# Designing an antibody Fv against a WXG100 protein from Priestia

The target is a WXG100 family protein from Priestia, a family associated with type VII secretion. The site is a helical surface rich in charged side chains.

Target sequence: MNLLSLNPEELENAASILKKEASSLQNLRQDFKTLFDQEHSWKTSSRKEFNETALTFLKTIDTKVDEVNEKSTYLKNLAEQARLAQAKEKLKQEQT

Starting Fv: VH: QVQLQQSGPELVKPGASVKISCKASGYDFLTYDISWVKQRPGEGPEWIGRIDPSNGETSSTGKFKDKATLTADKSSNTAYIHLSSLTSEDSAVYFCARLQYKYVMYYWGQGTTLTVSS VL: DIQMTQSPASLSASVGEAVTITCRLSENVDNYLAWYQQKQGKSPQLLVYRASIVQEGVPSRFSGSGSGTQFSLKINSLQPEDFGTYYCQHYYKGLSTFGGGTKLEIK

Predicted starting complex, target first:
């Protein structure tokens, strides 16, 4: 990865978009949790299988939110590295 | 706000057992694993194992498989570590941590000091 | 069992200096390695995960690098609050082991 050729502003914008998408997934997750908690008419055995499937789905969403936030943080890190490398290169050129 | 609140310090005699609690709040307890870590004075952390509170499944190192039993209570949002046949080697601070980013210990309890004194 | 060797065991450096801490493993853990800072009497705090991703809220003077069996944590321009003990931790395939630690003293 060539830090001098990266655009930090574009990376920061992409990270912000990913953060917003992670928040949207969290909202969807909470809506599903609310619906899941409202089960009033199901038999005990069918309820157990549904509960296990729903819990697996919630864990999957939470994992995906973590993955999206991880990618957002990576892009922010890369933007910061690019800013530092570009500033260092500018100082070097000013000294010559 | 994710918080892990551990039970208070324990002073026990050799050969006894102890149960340390880790009460979780600020998130859905069933969707994240909890790890336990041992740290003796002046030493580095030692990973004991982890538990999936949704189904009670655990993973641990061989060193701790006969020493430590990990459980979770869904109704109280509390994870437990049960330590048996205590010796002075078990005197340590015990931490719980919620796993994030697949097995990274990001959120930590405050620690529980266990002293095994003859 | 994956063996972890952390070096140096201790180091002393002045504010403003850069330091590097190394973690070597007996087996390839890909990039599933994390770094923690621990202050005396406190729980460990996450600095870096996936070898190189600096956790949100951690100052940018911290950086991680490496893959496979050798990893480094670098601290540029040390600050007084950086003293403490640093630990590496692999979390490969759902298991975990910590390194022996590096005690950082700042003058």
């Amino acid at each position: 990865m060539n830090l001098l050729s990266l655009n930090p502003e574009e990376l920061e914008n992409a990270a912000s978009i990913l953060k917003k998408e992670a928040s949207s997934l969290q909202n969807l997750r909470q809506d599903f949790k609310t619906l899941f908690d409202q089960e009033h008419s199901w038999k005990t055995s069918s309820r157990k299988e549904f509960n296990e499937t729903a819990l697996t789905f919630l864990k999957t969403i939470d994992t995906k939110v973590d993955e999206v936030n991880e990618k957002s943080t990576y892009l922010k890190n890369l933007a910061e590295q690019a800013r530092l490398a570009q500033a260092k290169e500018k100082l070097k050129q000013e000294q010559t | 706000q994710v918080q892990l609140q551990q039970s208070g310090p324990e002073l026990v005699k050799p050969g006894a057992s102890v149960k340390i609690s880790c009460k979780a709040s600020g998130y859905d307890f069933l969707t994240y694993d909890i790890s336990w870590v041992k740290q003796r004075p002046g030493e580095g952390p030692e990973w004991i194992g982890r538990i999936d509170p949704s189904n009670g499944e655990t993973s641990s190192t061989g060193k701790f498989k006969d020493k430590a039993t990990l459980t979770a209570d869904k109704s109280s949002n509390t994870a437990y570590i049960h330590l048996s046949s205590l010796t002075s080697e078990d005197s340590a601070v015990y931490f719980c941590a919620r796993l994030q980013y697949k097995y990274v210990m990001y959120y930590w309890g405050q620690g529980t000091t266990l002293t095994v004194s003859s | 069992d994956i063996q972890m060797t952390q070096s140096p065991a201790s180091l002393s450096a002045s504010v403003g200096e850069a330091v590097t801490i190394t973690c070597r493993l007996s087996e390839n853990v890909d990039n599933y390695l994390a770094w923690y800072q621990q202050k005396q009497g406190k729980s460990p705090q996450l600095l870096v995960y996936r070898a190189s991703i600096v956790q949100e809220g951690v100052p940018s003077r911290f950086s991680g690098s490496g893959s496979g069996t050798q990893f480094s944590l670098k601290i540029n321009s040390l600050q007084p609050e950086d003293f403490g003990t640093y630990y590496c931790q692999h979390y490969y395939k759902g298991l975990s082991t910590f390194g022996g630690g590096t005690k950082l003293e700042i003058k």

Numbering runs sequentially along each chain, and residues given without a heavy-chain or light-chain label belong to the target. Structures and outcomes alike come from computational prediction, not from measurement.

At the start, the heavy chain covers Arg29, Lys33 and the stretch from Leu55 to Asp66. The light chain covers Glu70 to Glu80 and reaches Lys19. Each trial is compared with the reference, the best design up to that point.

## Trial 1: heavy-chain Y32R and Q100R

The Y32R/Q100R variant's predicted affinity for the target increases. In CDR-H1, heavy-chain Tyr32 rests against Asp62, whereas the arginine forms a salt bridge with Asp66. In CDR-H3, heavy-chain Arg100 keeps the glutamine's packing against Asp66 without its hydrogen bond, and heavy-chain Tyr101 gains contact with Thr63 and Glu67. Positive charge plausibly suits this acidic patch, though neither substitution can be credited alone. Both enter the reference.

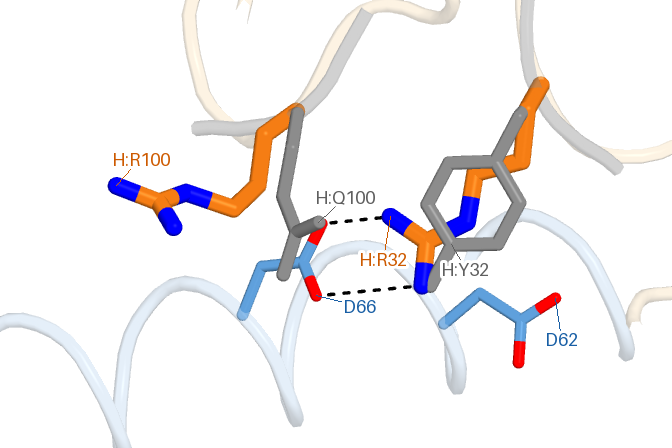
Heavy-chain Y32R and Q100R beside Asp62 and Asp66, with old side chains gray, new ones orange and target residues blue. Dashes in these pictures mark polar contacts in a single prediction; the text goes by what most predictions agree on, which may be fewer bonds.

## Trial 2: heavy-chain D28L and S54D

D28L with S54D is likely a major setback. In the reference, heavy-chain Asp28 pairs with Arg29 and Lys33, and heavy-chain Ser54 touches Leu55 and hydrogen-bonds to Lys59. Leucine cannot make salt bridges, but the variant has no reliable docking position, so any explanation is tentative. The reference stays.

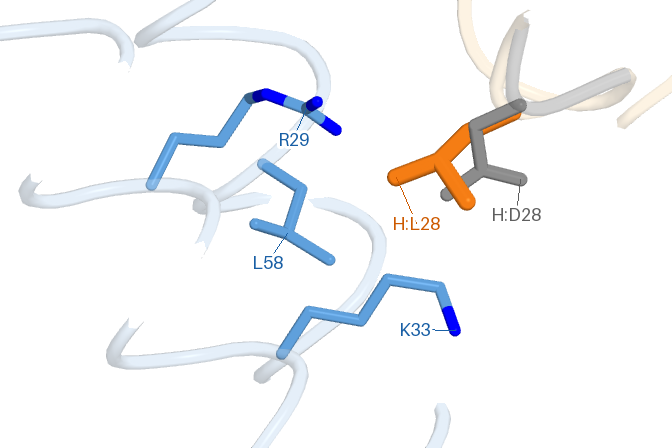
Heavy-chain D28L with Arg29, Lys33 and Leu58.

## Trial 3: heavy-chain D28N and light-chain V54T

These substitutions appear highly detrimental to predicted binding. Asparagine keeps the shape of heavy-chain Asp28 without its charge, while light-chain Val54 bonds to Asn77 through its backbone, which threonine also has. Again the Fv cannot be placed with confidence. Lost negative charge is the suspect shared with trial 2, and the pair is dropped.

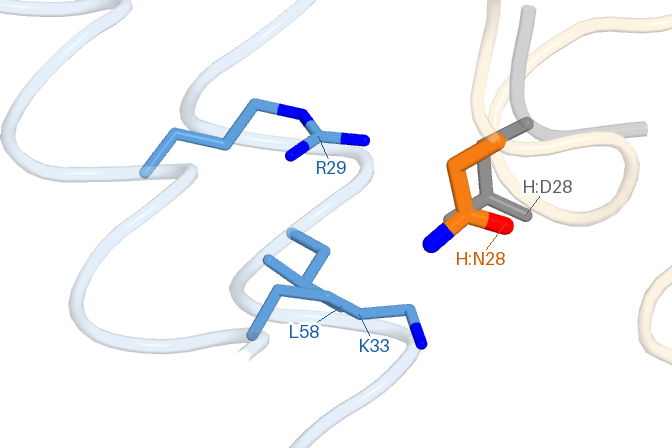
Heavy-chain D28N with Arg29, Lys33 and Leu58.

## Trial 4: heavy-chain T31R and light-chain Y49H

The expected effect of this pair on affinity is detrimental. Heavy-chain Thr31 lies against Leu58 and Lys59 and hydrogen-bonds to Asp62. Arginine gives up that packing, bonds to Gln26 and forms a salt bridge with Asp62, but sits close to the like charge of Arg29. Light-chain His49 keeps the tyrosine's contact with Glu70 and adds a hydrogen bond. Repulsion and lost packing may outweigh the new bonds. Neither substitution is kept.

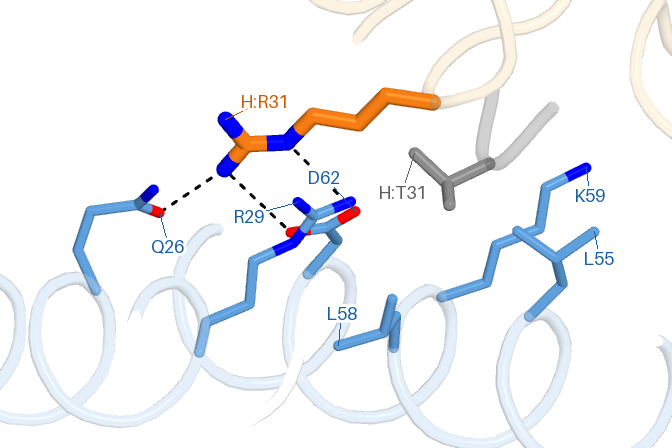
Heavy-chain T31R among Gln26, Arg29, Leu58, Lys59 and Asp62.

## Trial 5: heavy-chain L30Y and T31K

The L30Y/T31K variant's predicted affinity falls sharply. Heavy-chain Leu30 only grazes Leu55 and Lys59, and the variant yields no dependable arrangement from which to read new contacts. Lysine may be unwelcome between Arg29 and Lys59, or tyrosine too bulky. The reference is unchanged.

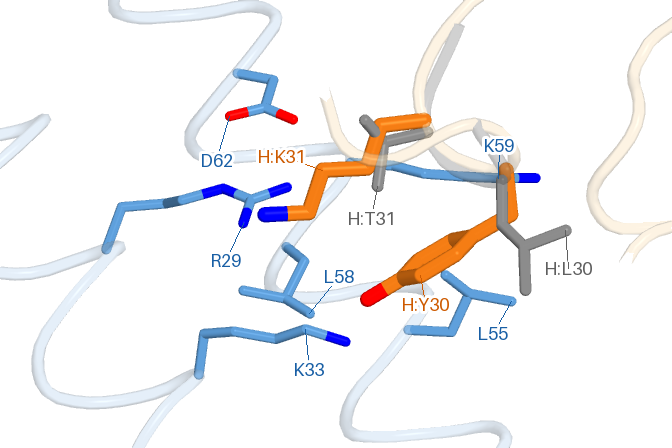
Heavy-chain T31K and L30Y, laid onto the earlier design's pose, with Arg29, Leu55, Leu58, Lys59 and Asp62.

## Trial 6: heavy-chain E57K and V104L

E57K with V104L is likely an improvement. Neither position, in CDR-H2 and CDR-H3 respectively, contacts the target consistently before or after. Elsewhere, heavy-chain Asp28 loses its salt bridge with Lys33, and light-chain Ile53 leaves Glu70. The contacts do not explain the gain, which might reflect overall charge or loop shape. Both substitutions join the reference.

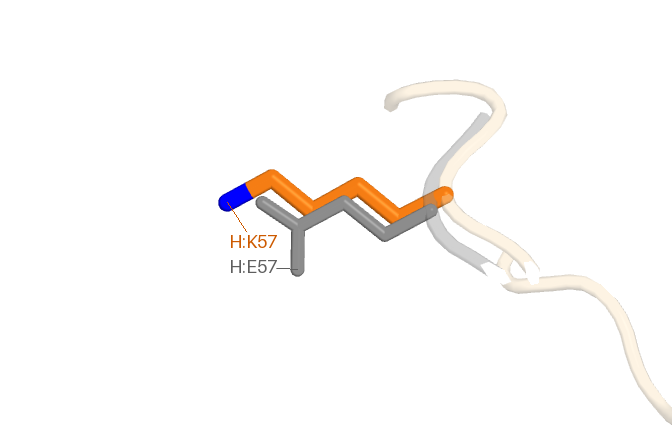
Heavy-chain E57K, with no target residue close enough to draw.

## Trial 7: heavy-chain S54N and Y101P

These substitutions appear inconsequential for predicted binding. Heavy-chain Asn54 stays against Leu55 but hydrogen-bonds to Glu52 instead of Lys59. Heavy-chain Tyr101 spans Thr63, Asp66, Glu67 and Glu70; proline touches only the first two and loses the hydrogen bonds to Asp66 and Glu67. New salt bridges, from heavy-chain Arg100 to Asp66 and heavy-chain Lys102 to Glu67, may compensate. The reference stays.

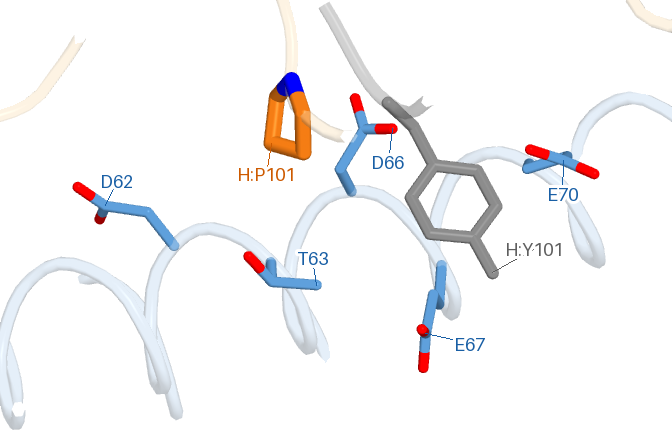
Heavy-chain Y101P with Thr63, Asp66, Glu67 and Glu70.

## Trial 8: heavy-chain Y101F and light-chain R50N

The expected effect on affinity is strongly detrimental. Heavy-chain Phe101 still lies against Asp66, Glu67 and Glu70, but loses Thr63 and both hydrogen bonds. In CDR-L2, light-chain Arg50 forms a salt bridge with Glu70, whereas the short, neutral asparagine makes no lasting contact. Both changes remove polar partners from acidic residues, a plausible cost. The pair is discarded.

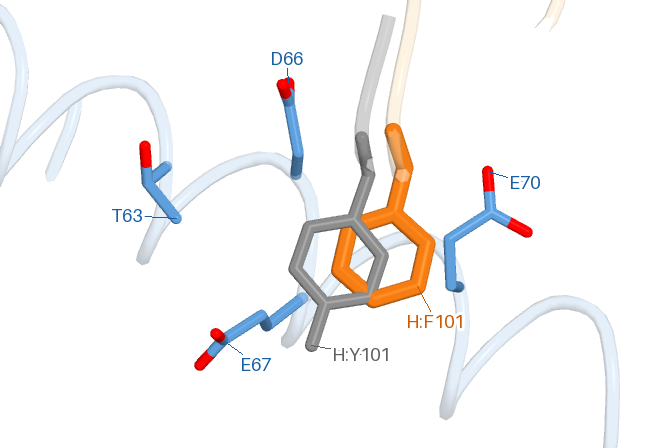
Heavy-chain Y101F with Thr63, Asp66, Glu67 and Glu70.

## Trial 9: heavy-chain R32N and light-chain V54S

This variant's predicted affinity decreases greatly. Heavy-chain Asn32 loses the arginine's packing against Asp62 and its salt bridge with Asp66, and heavy-chain Tyr101 slips away from Thr63 and Glu67. Light-chain Ser54 preserves the backbone bond to Asn77, which makes the lost arginine the likelier cause. Neither substitution is kept.

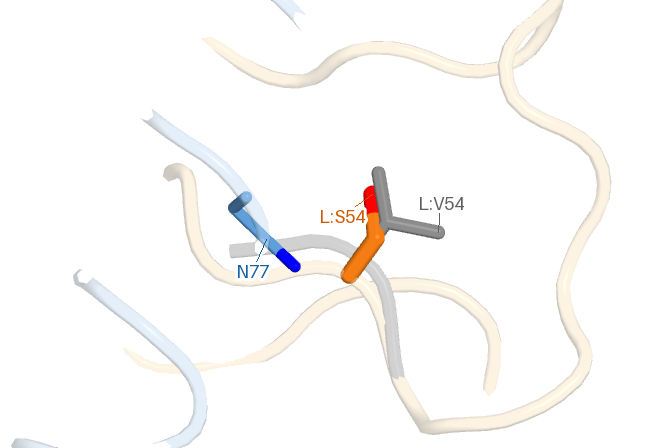
Light-chain V54S beside Asn77.

## Trial 10: heavy-chain D52W and light-chain R50N

This combination is likely a severe setback. In CDR-H2, tryptophan replaces the salt bridge between heavy-chain Asp52 and Lys59 with simple packing. Light-chain Asn50 again loses Glu70. Two charge pairs disappear, and added bulk seems a poor replacement. The reference stands.

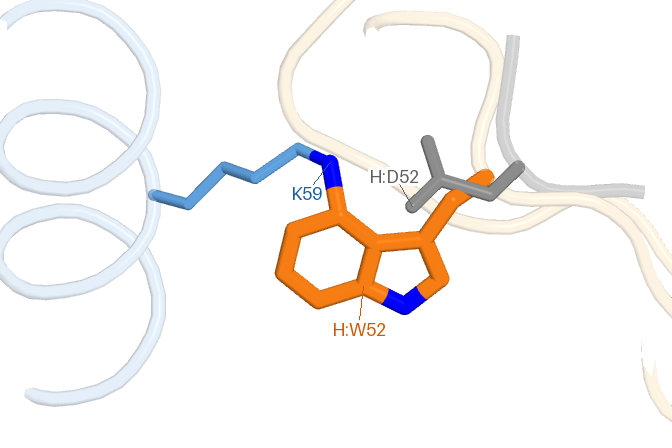
Heavy-chain D52W beside Lys59.

## Trial 11: heavy-chain R32N and D52G

R32N with D52G appears very damaging to predicted binding. The salt bridges to Asp66 and Lys59 both vanish, and the Fv docks differently, with heavy-chain Asn32 just brushing Asn77 and heavy-chain Gly52 out of regular contact. These charge pairs may help set the orientation. The variant is dropped.

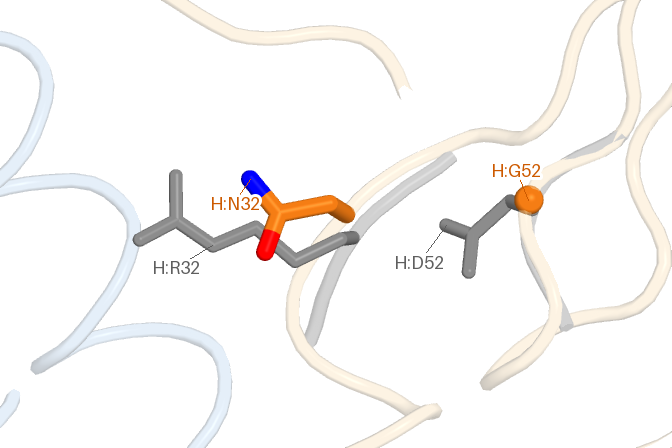
Heavy-chain R32N and D52G, with the old binder laid onto the new pose and no target residue close enough to draw.

## Trial 12: heavy-chain D52S and light-chain I53H

The expected effect on affinity is a large loss. Heavy-chain Ser52 scarcely reaches Lys59, and light-chain His53 touches only Tyr74, where isoleucine also covers Thr73. Three different replacements of heavy-chain Asp52 now accompany large losses, suggesting that its charge matters, although none is tested alone. The reference stays.

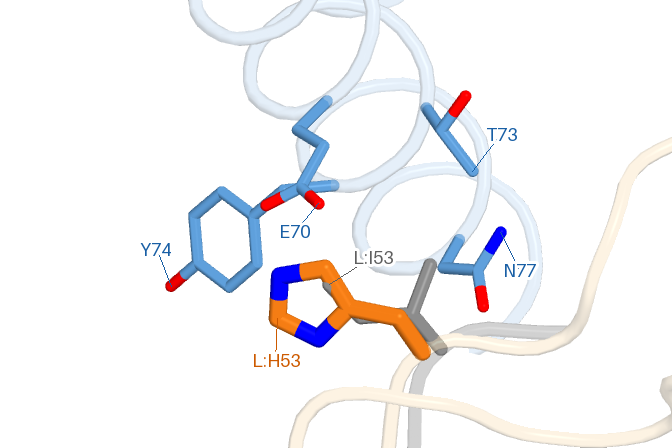
Light-chain I53H with Glu70, Thr73, Tyr74 and Asn77.

## Trial 13: heavy-chain T31L and Y101F

The T31L/Y101F variant's predicted affinity decreases. Heavy-chain Leu31 still meets Leu58 and Lys59 but cannot make the threonine's hydrogen bonds to Arg29 and Asp62. Heavy-chain Phe101 keeps all the tyrosine's contacts except the hydrogen bond to Glu67. With packing preserved, the two missing hydroxyls probably explain the decline. Neither substitution is kept.

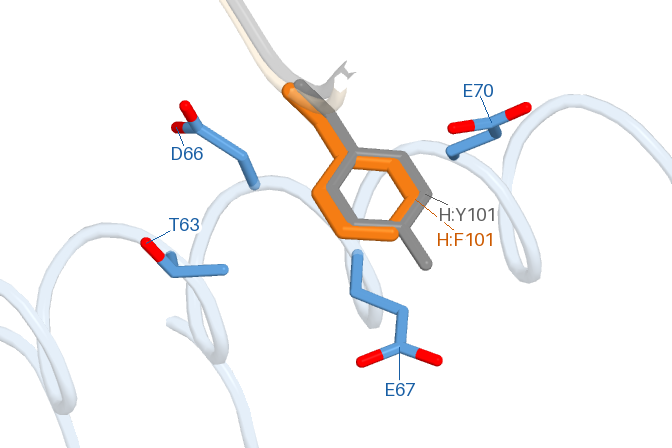
Heavy-chain Y101F with Thr63, Asp66, Glu67 and Glu70.

## Trial 14: heavy-chain T31N and S54G

T31N with S54G is likely a substantial setback. Heavy-chain Asn31 retains the packing and the bond to Asp62, but not the bond to Arg29. Heavy-chain Gly54 loses Leu55 and the hydrogen bond to Lys59. Heavy-chain Arg100 and Tyr101 also shed contacts, so several small losses may add up. The pair is discarded.

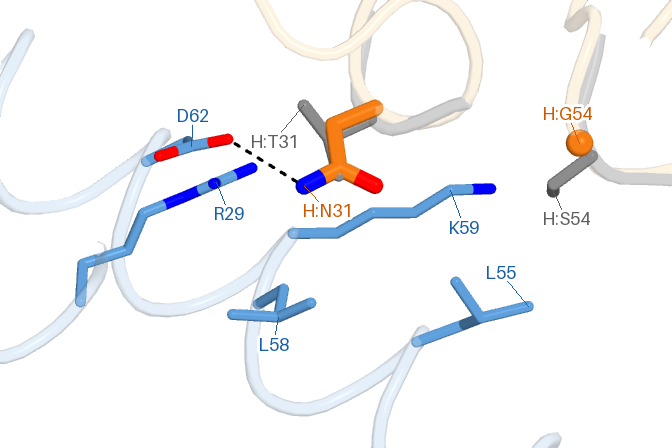
Heavy-chain T31N and S54G with Arg29, Leu55, Leu58, Lys59 and Asp62.

## Trial 15: light-chain R50V and I53V

These substitutions appear detrimental to predicted binding. Light-chain Val53 covers Thr73 and Tyr74 as isoleucine does, but light-chain Val50 only skims Glu70. The missing salt bridge is the likelier cause, consistent with both R50N trials. The reference is unchanged.

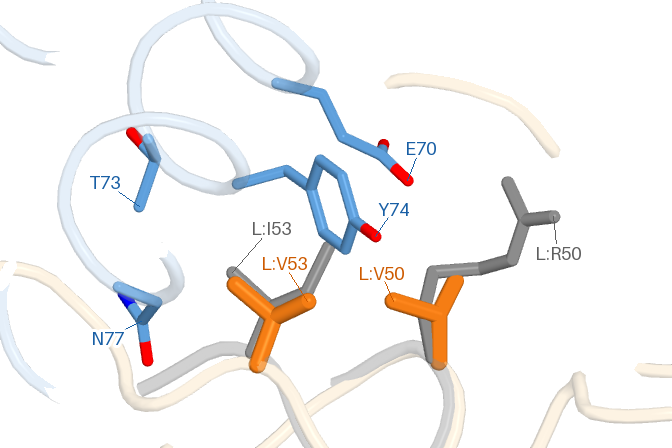
Light-chain I53V and R50V with Glu70, Thr73, Tyr74 and Asn77.

## Trial 16: heavy-chain R32K and light-chain Y49W

The expected effect on affinity is unfavorable. Heavy-chain Lys32 keeps the salt bridge with Asp66 but not the packing against Asp62, while light-chain Trp49 adds Thr73 to its Glu70 contact. Heavy-chain Arg100 and Tyr101 both lose contacts. Charge alone may not replace arginine's broad, flat tip, though the tryptophan could also be responsible. Neither is kept.

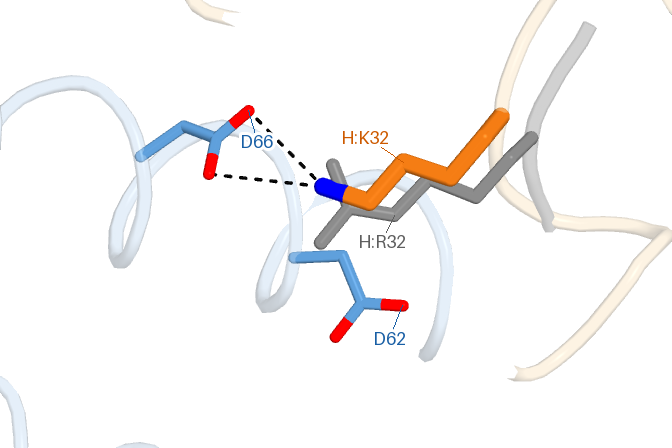
Heavy-chain R32K beside Asp62 and Asp66.

## Trial 17: heavy-chain S54I and light-chain I53L

This variant's predicted affinity declines. Heavy-chain Ile54 lies against Leu55 and Lys59 without the serine's hydrogen bond, and light-chain Leu53 trades Thr73 for Glu70. Heavy-chain Asp33 gains a salt bridge with Lys59, but light-chain Glu56 loses its bridge with Lys76, and heavy-chain Tyr101 its bond to Glu67. The net loss of polar bonds may be the cost. The reference stays.

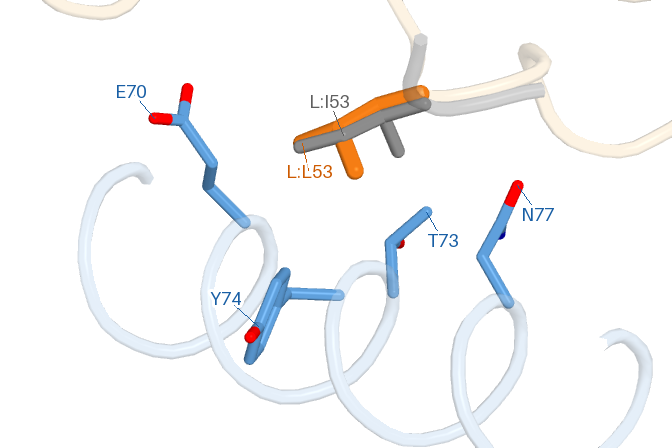
Light-chain I53L with Glu70, Thr73, Tyr74 and Asn77.

## The final design

The best design is the one from trial 6, carrying heavy-chain Y32R, Q100R, E57K and V104L. It is predicted to bind far better than the start, with a confidently modelled interface.

Final Fv: VH: QVQLQQSGPELVKPGASVKISCKASGYDFLTRDISWVKQRPGEGPEWIGRIDPSNGKTSSTGKFKDKATLTADKSSNTAYIHLSSLTSEDSAVYFCARLRYKYLMYYWGQGTTLTVSS VL: DIQMTQSPASLSASVGEAVTITCRLSENVDNYLAWYQQKQGKSPQLLVYRASIVQEGVPSRFSGSGSGTQFSLKINSLQPEDFGTYYCQHYYKGLSTFGGGTKLEIK

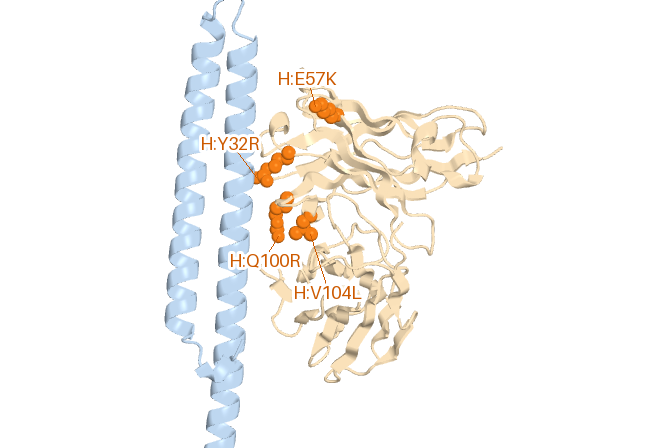
The final complex, with the target pale blue, the binder pale orange and side chains that differ from the start as orange spheres.

## What this target wants from a binder

The predictions favor matching charges along the site, though paired substitutions leave each position's share an inference. The acidic patch suits arginines: heavy-chain Arg32 and Arg100 at Asp66, and light-chain Arg50 at Glu70. The basic residues suit carboxylates: heavy-chain Asp28 at Arg29, heavy-chain Asp52 at Lys59, and light-chain Glu56 at Lys19 and Lys76.

Between these pairs, the predictions favor side chains that both pack and hydrogen-bond: heavy-chain Thr31, Ser54 and Tyr101, although the last two can change together to asparagine and proline without evident cost. Light-chain Tyr49 and Ile53 supply packing from Glu70 to Tyr74, while the light-chain Val54 backbone and Ser60 bond to Asn77 and Glu80.

The changes to avoid, according to the predictions, are neutralizing the salt bridges, placing a long positive side chain at heavy-chain position 31 near Arg29, and trading hydrogen bonds for hydrophobic contact alone.